User: The target is a nucleotide-binding protein from Paracidobacterium acidisoli: MSTETEKGLVIDANILIRAVFGRRVRRILETSDKAVFCCPEFCIEEARKRIPVIAERQSRDRHLSLLALDKVSLLITPVQEDFYQSLYADANARIASRDPDDWPIVATALFLNLAIWTEDLDFFGCGLPTWTTDRVEIYLRD

The starting nanobody, numbered sequentially along its chain: QVQLVESGGGLVQVGGSLRLSCVVSGSINGLLKMGWYRQAPGKRREMVADILFDGTTDYAGSVKGRFTISRDNAKKTSYLQMNNVKPEDTGVYYCRLIQNGEYWGQGTQVTVSS

Co-folded model of the target and the binder:
């Protein structure tokens, strides 16, 4: 019997974008088949808006980059706003002084009672466990 | 602290139906994934069905089309509806919860008789 404990993490749009353009984040997502990676559905739309601009600046094919996002998104469980919207006040109180647009990530993490995987320092100190890519494999390995 | 209590097990005839329930009690926030595993004598415990917080399900091939997992988040309960049962479905059925670790129930016996 496998005894590996399944883990959950909430990710932000920047982690999605890193998975499209880099290998480390993508490898972690692809090889952590015992983990549940969630994000607000909004974050997938945000990544979709940003990726063509980033691809152009990096001299990468916009279409192929958006296809890569589609493939990465198959590894992610999108969380609709109606699951977490009632937590707006708590989430906003935790993050708004740093970045008020990040409340959906905090609210999703509160709803699911999960840690956040992000490179954004604004999440550190919000009262939820937070992991950077350098350290997230420690959490996932347990 | 956190307890998973299965119910609904028992004796059922081949081709019959049975509904298992698992209630999560205790101080726990978030019920990320709930599931059912089973173990026949002398065999390894195997996955039967999983259900994620949003209702997304996954089934072992041997039960797909015959068993249905569901959950009631307000009651902190998962259900396994077992239809058209076969002798190979006999075993102890364990409830499983994934939320910052894993939790197991004590198991409920299901015996399929001909």
């Amino acid at each position: 019997m496998s005894t590996e404990t399944e883990k959950g993490l909430v990710i932000d749009a920047n982690i999605l974008i890193r998975a499209v353009f880099g290998r480390r984040v993508r490898r972690i997502l692809e090889t952590s088949d015992k983990a549940v990676f969630c994000c607000p559905e909004f974050c997938i739309e945000e990544a979709r808006k940003r990726i063509p601009v980033i691809a152009e600046r990096q001299s990468r094919d916009r279409h192929l980059s958006l296809l890569a996002l589609d493939k990465v998104s198959l590894l992610i469980t999108p969380v609709q706003e109606d699951f977490y919207q009632s937590l707006y006040a708590d989430a906003n109180a935790r993050i708004a002084s740093r970045d008020p647009d990040d409340w959906p990530i905090v609210a999703t993490a509160l709803f699911l009672n999960l840690a956040i995987w992000t490179e954004d320092l604004d999440f550190f100190g919000c009262g939820l466990p937070t992991w950077t890519t350098d350290r997230v494999e420690i959490y996932l390995r347990d | 602290q956190v307890q998973l209590v299965e119910s609904g097990g028992g004796l059922v005839q081949v081709g019959g139906s049975l509904r298992l329930s698992c209630v999560v009690s205790g101080s726990i926030n978030g019920l990320l994934k709930m599931g059912w595993y089973r173990q026949a004598p002398g065999k390894r415990r195997e996955m039967v069905a999983d259900i994620l917080f949003d209702g997304t399900t996954d089934y072992a091939g041997s039960v797909k089309g015959r068993f249905t997992i569901s959950r009631d988040n307000a009651k902190k309960t998962s259900y396994l509806q077992m239809n058209n049962v076969k002798p190979e479905d006999t075993g102890v059925y364990y409830c499983r919860l994934i939320q910052n670790g894993e939790y197991w129930g004590q198991g409920t016996q299901v015996t399929v008789s001909s």

Reply: All structures and binding effects here are computed, so however plausible, they remain unmeasured predictions.

User: The first trial changes the binder's CDR3: Ile98 to Thr and Asn100 to Thr. Ile98 rests against target Glu6, and Asn100 hydrogen-bonds to the backbone of target Asn113. What happens?

Reply: The pair ranks better and is carried forward. Thr98 hydrogen-bonds to Glu6 and touches Lys7, while Thr100 meets target Leu114 and Tyr139. Backbone hydrogen bonds also form from binder Gly30 to target Phe111 and binder Gln99 to target Gly8. A hydroxyl plausibly suits charged Glu6, but neither substitution is tested alone.

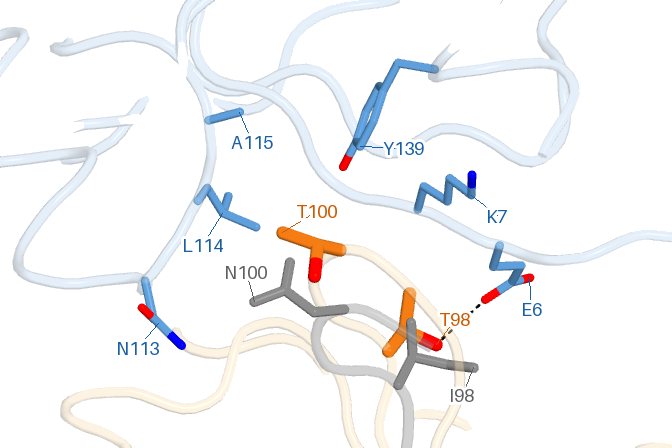
Ile98 to Thr and Asn100 to Thr near target Glu6, Lys7, Asn113, Leu114 and Tyr139, with old side chains gray, new ones orange and target residues blue. These views use one predicted model apiece and draw its polar contacts as dashes; only those that persist from model to model count as bonds in the text.

User: In CDR1, Asn29 grazes target Leu110 and Phe111. What about Asn29 to Leu?

Reply: Predicted binding is sharply reduced. No reliable bound arrangement emerges, so contacts cannot explain why.

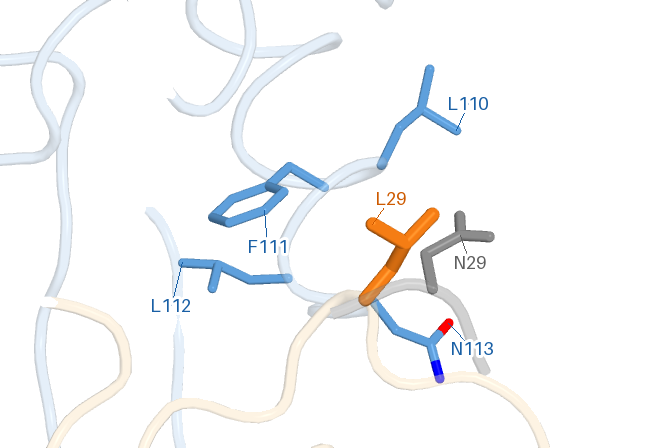
Asn29 to Leu, overlaid on the earlier pose, near target Leu110, Phe111, Leu112 and Asn113.

User: Next are Ile28 to Leu in CDR1 and Arg96 to Ser in CDR3. Ile28 touches target Asn113, and Arg96 forms a salt bridge with target Glu6.

Reply: Together they rank worse. Leu28 still touches Asn113, but Ser96 makes no lasting contact, and binder Gln99 loses its bond to target Gly8. The missing salt bridge is a likely cause, though Leu28 may contribute.

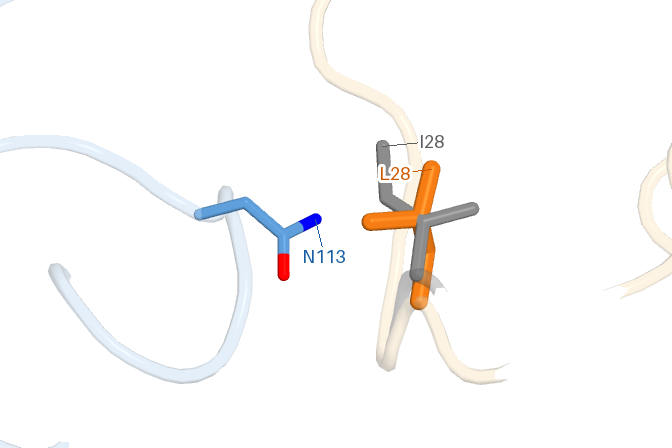
Ile28 to Leu beside target Asn113.

User: And Arg96 to Lys alone, at that bridge to Glu6?

Reply: This is computed to be favorable and joins the best design so far. Lys96 keeps the salt bridge. Its smaller charged tip may fit more easily, but the contacts show no clear reason.

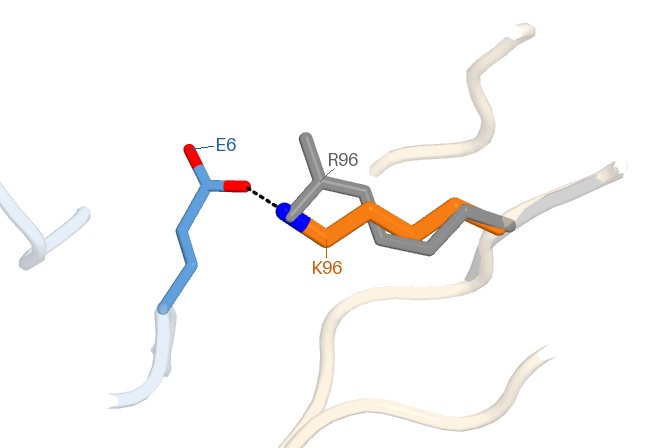
Arg96 to Lys beside target Glu6.

User: Binder Ile28 now only brushes target Asn113. How does Ile28 to Val fare?

Reply: Predicted binding is improved, and Val28 stays. It hardly reaches Asn113 either, but neighboring Asn29 gains contact with target Leu87 and Phe111 and a hydrogen bond to the Leu110 backbone. The smaller side chain may let CDR1 settle closer.

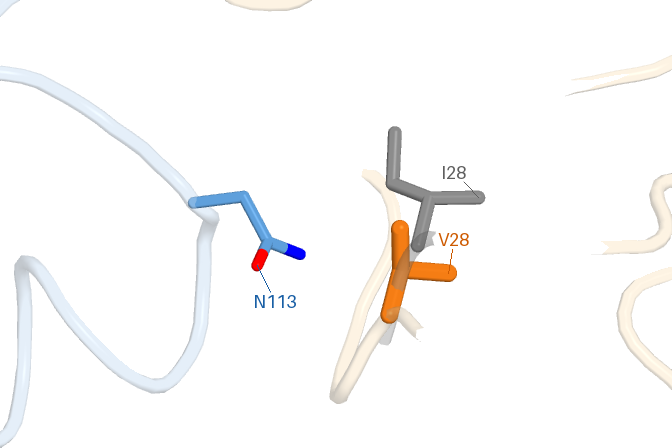
Ile28 to Val beside target Asn113.

User: In CDR3, Gln99 pairs its backbone with target Gly8 and hydrogen-bonds to the backbone of target Leu112. What does Gln99 to Thr do?

Reply: It ranks far worse. Thr99 keeps the Gly8 pairing but loses the Leu112 bond, and binder Asn29 gives up its recent gains. Threonine is probably too short to span glutamine's distance.

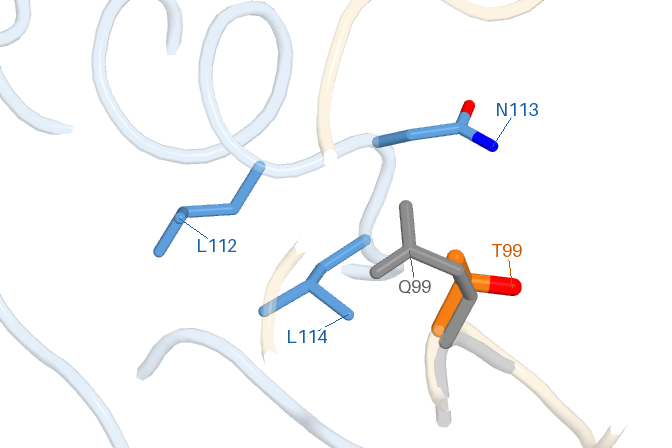
Gln99 to Thr near target Leu112, Asn113 and Leu114.

User: Consider Gly30 to Tyr in CDR1 with Leu52 to Phe in CDR2. Gly30's backbone bonds to target Phe111 and Asn113, while Leu52 skims target Val36 and Thr77.

Reply: By the model, this design is much less likely to bind. Tyr30 lies against target Phe83, Phe111 and Leu112, and Phe52 against Val36, but position 30's hydrogen bonds disappear. Added bulk may displace the loop, though either substitution could be responsible.

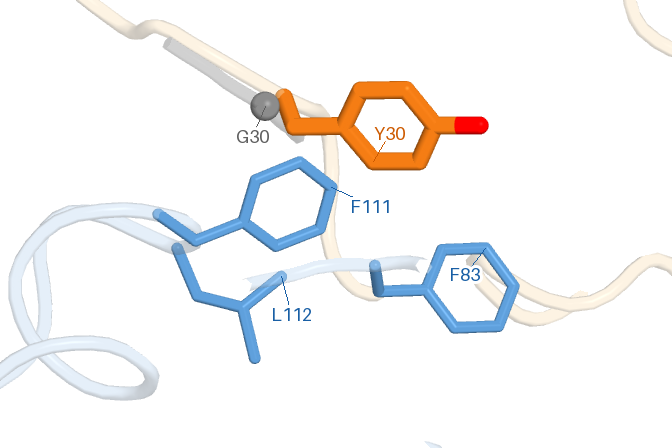
Gly30 to Tyr near target Phe83, Phe111 and Leu112.

User: Binder Lys96 bridges to target Glu6. What about returning Lys96 to Arg, now with Val28 present?

Reply: The reversal is computed to be unfavorable. Arg96 keeps the bridge and also presses against Glu6, so lost contact is no explanation. The result agrees with the earlier preference for lysine.

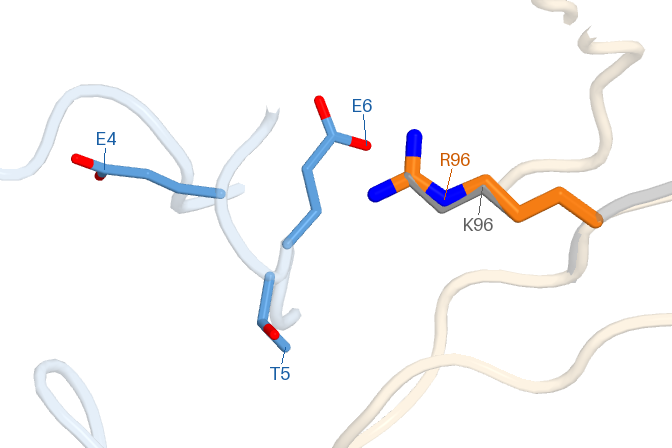
Lys96 to Arg near target Glu4, Thr5 and Glu6.

User: The next trial combines Phe53 to Ile in CDR2 with Thr100 to Ser in CDR3. Phe53 contacts target Thr77, Val79, Phe83 and Leu112; Thr100 contacts target Leu114 and Tyr139.

Reply: This ranks better, becoming the best design so far. Ile53 retains Val79 and Phe83, while Ser100 touches the target only lightly. Binder Leu32, Asp54 and framework Asn73 gain contacts with target Cys38, Thr77 and Phe83 respectively, although CDR1 loses its bonds to Leu110 and Asn113. Smaller side chains may let the binder reseat, but the credit cannot be divided.

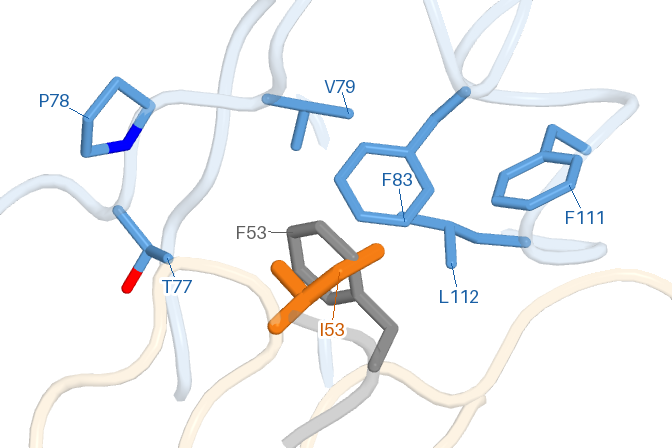
Phe53 to Ile near target Thr77, Val79, Phe83 and Leu112.

User: Binder Gly30 still pairs its backbone with target Phe111. What about Gly30 to Ile?

Reply: Predicted binding is reduced. Ile30 touches target Phe83 and Phe111 but loses the backbone bond, and binder Leu32 and Asn73 lose their new contacts. That close backbone approach may depend on glycine's small size or flexibility.

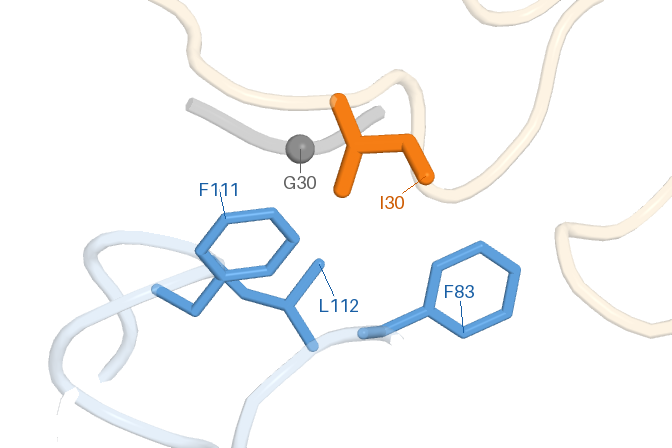
Gly30 to Ile near target Phe83, Phe111 and Leu112.

User: And Gly30 to Glu, at the same contact with Phe111?

Reply: That ranks far worse, with no dependable placement on the target. Besides adding bulk, glutamate would presumably bring a charge into nonpolar surroundings.

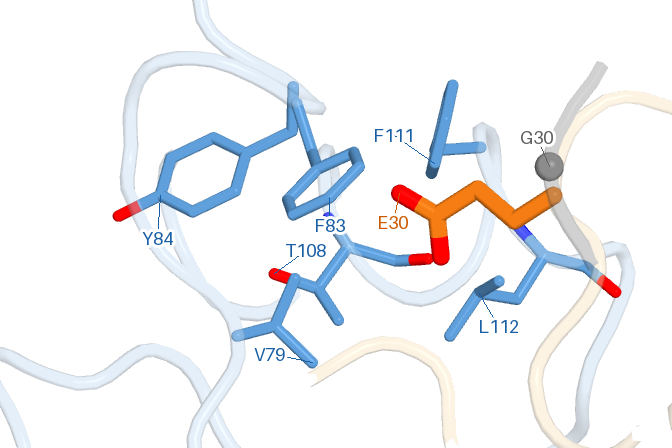
Gly30 to Glu, overlaid on the earlier pose, near target Val79, Phe83, Phe111 and Leu112.

User: Leu32 in CDR1 nestles against target Val36, Cys38 and Leu112. How does Leu32 to Thr do?

Reply: It is computed to be strongly unfavorable, and the model finds no convincing complex. Shorter, more polar threonine probably fills this hydrophobic patch poorly.

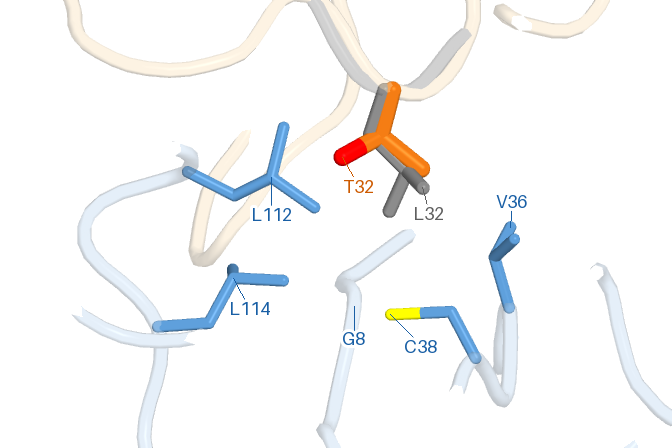
Leu32 to Thr, overlaid on the earlier pose, near target Val36, Cys38, Leu112 and Leu114.

User: Binder Thr98 hydrogen-bonds to target Glu6 and touches Lys7. What follows from Thr98 to Asn?

Reply: Predicted binding falls steeply. Asn98 bonds to both the side chain and backbone of Glu6, but leaves Lys7, and binder Lys33 and Glu102 stop resting against Glu6. Threonine's compact shape seems to matter beyond hydrogen bonding.

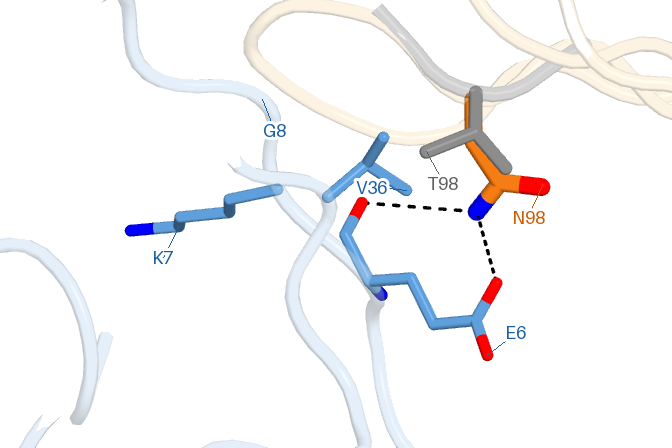
Thr98 to Asn near target Glu6, Lys7, Gly8 and Val36.

User: Back at the patch of target Val36, Cys38 and Leu112, what about Leu32 to Val?

Reply: It ranks worse, though less severely than threonine. Val32 touches Val36, Leu112 and Leu114 but misses Cys38, and binder Ile53 leaves target Val79. Both leucine's reach and its nonpolar character appear useful.

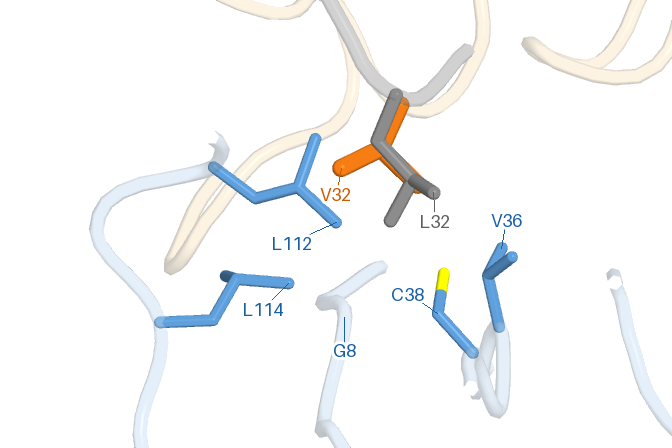
Leu32 to Val near target Val36, Cys38, Leu112 and Leu114.

User: Next come Ile53 to Asp and Gln99 to Ile. Binder Ile53 touches target Val79 and Phe83, and Gln99 bonds to target Gly8 and Leu112.

Reply: The model makes binding far less likely and offers no trustworthy pose. Aspartate would put charge against a hydrophobic surface, and isoleucine lacks glutamine's hydrogen-bonding amide. Either could be costly.

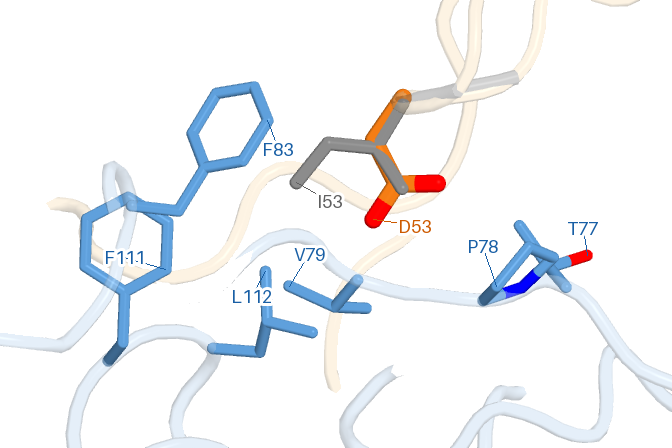
Ile53 to Asp, overlaid on the earlier pose, near target Thr77, Val79, Phe83 and Leu112.

User: What about Leu31 to Tyr in CDR1 with Thr98 to Gln? Leu31 scarcely reaches target Leu112, while Thr98 engages target Glu6 and Lys7.

Reply: The combination ranks far worse. Tyr31 remains peripheral. Gln98 bonds to Glu6's backbone instead of its side chain and loses Lys7, while binder Glu102 loses close contact with target Thr5 and Glu6. This resembles the Asn98 result, but Tyr31 may share the blame.

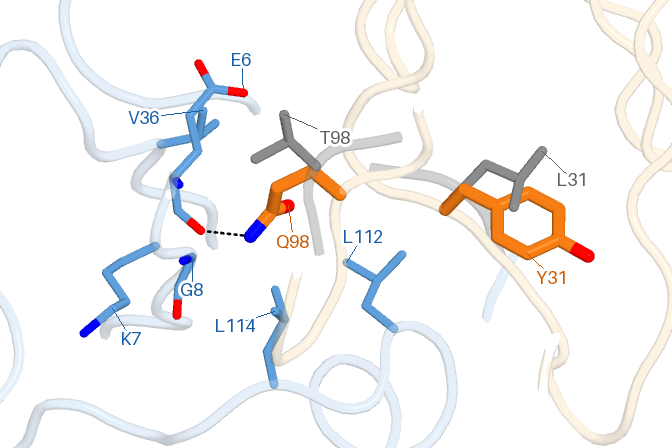
Thr98 to Gln and Leu31 to Tyr near target Glu6, Lys7, Val36 and Leu112.

User: And Gly30 to Asn with Lys96 to Tyr? Binder Gly30 pairs with target Phe111, and Lys96 bridges to target Glu6.

Reply: Predicted binding is greatly reduced, and no binding mode is well supported. Position 30 gains a side chain and position 96 loses its charge; both plausibly hurt, but their effects cannot be separated.

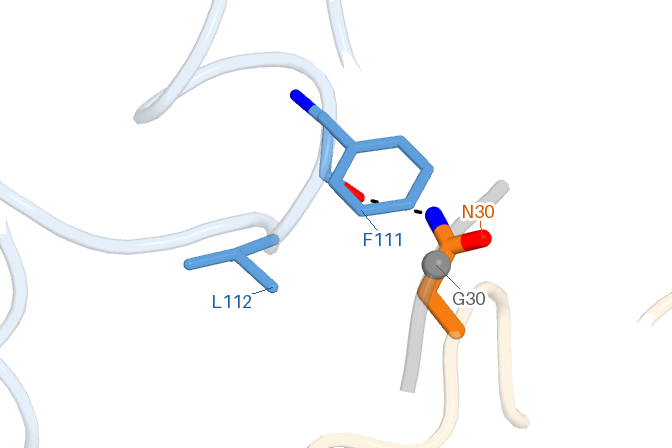
Gly30 to Asn, near target Phe111 and Leu112.

User: Which design is best overall?

Reply: The one carrying Ile28 to Val, Phe53 to Ile, Arg96 to Lys, Ile98 to Thr and Asn100 to Ser. It ranks far better than the start, with a confidently predicted interface.

Its sequence is: QVQLVESGGGLVQVGGSLRLSCVVSGSVNGLLKMGWYRQAPGKRREMVADILIDGTTDYAGSVKGRFTISRDNAKKTSYLQMNNVKPEDTGVYYCKLTQSGEYWGQGTQVTVSS

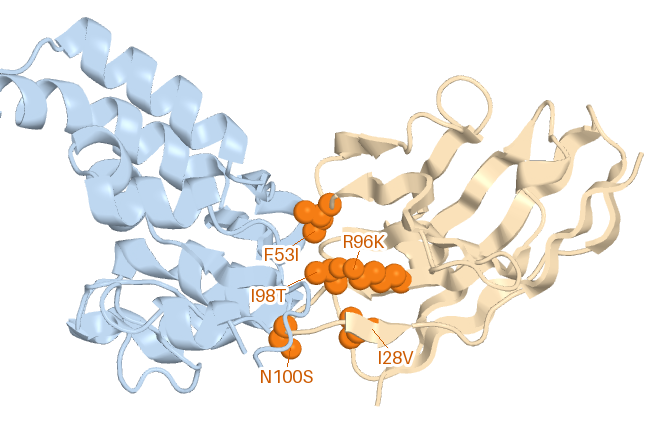
The whole final complex, target pale blue and binder pale orange, with side chains that differ from the start as orange spheres.

User: What does this target want from a binder?

Reply: The predictions favor moderately sized hydrophobic side chains on its nonpolar surface: binder Leu32 against target Val36, Cys38 and Leu112, and binder Ile53 against target Val79 and Phe83. Around target Glu6, they favor positive charge from binder Lys33 and Lys96, plus Thr98's compact hydroxyl. The target's exposed backbone is met by binder Gly30, at Phe111, and by Gln99, at Gly8 and Leu112. Nearby, they prefer valine at binder position 28 and asparagine at 29.

They argue against any tested replacement of Gly30, shortening Leu32 or Gln99, and amides at position 98. Removing the charge at 96 or adding one at 53 also looks risky, though both appear only alongside other substitutions.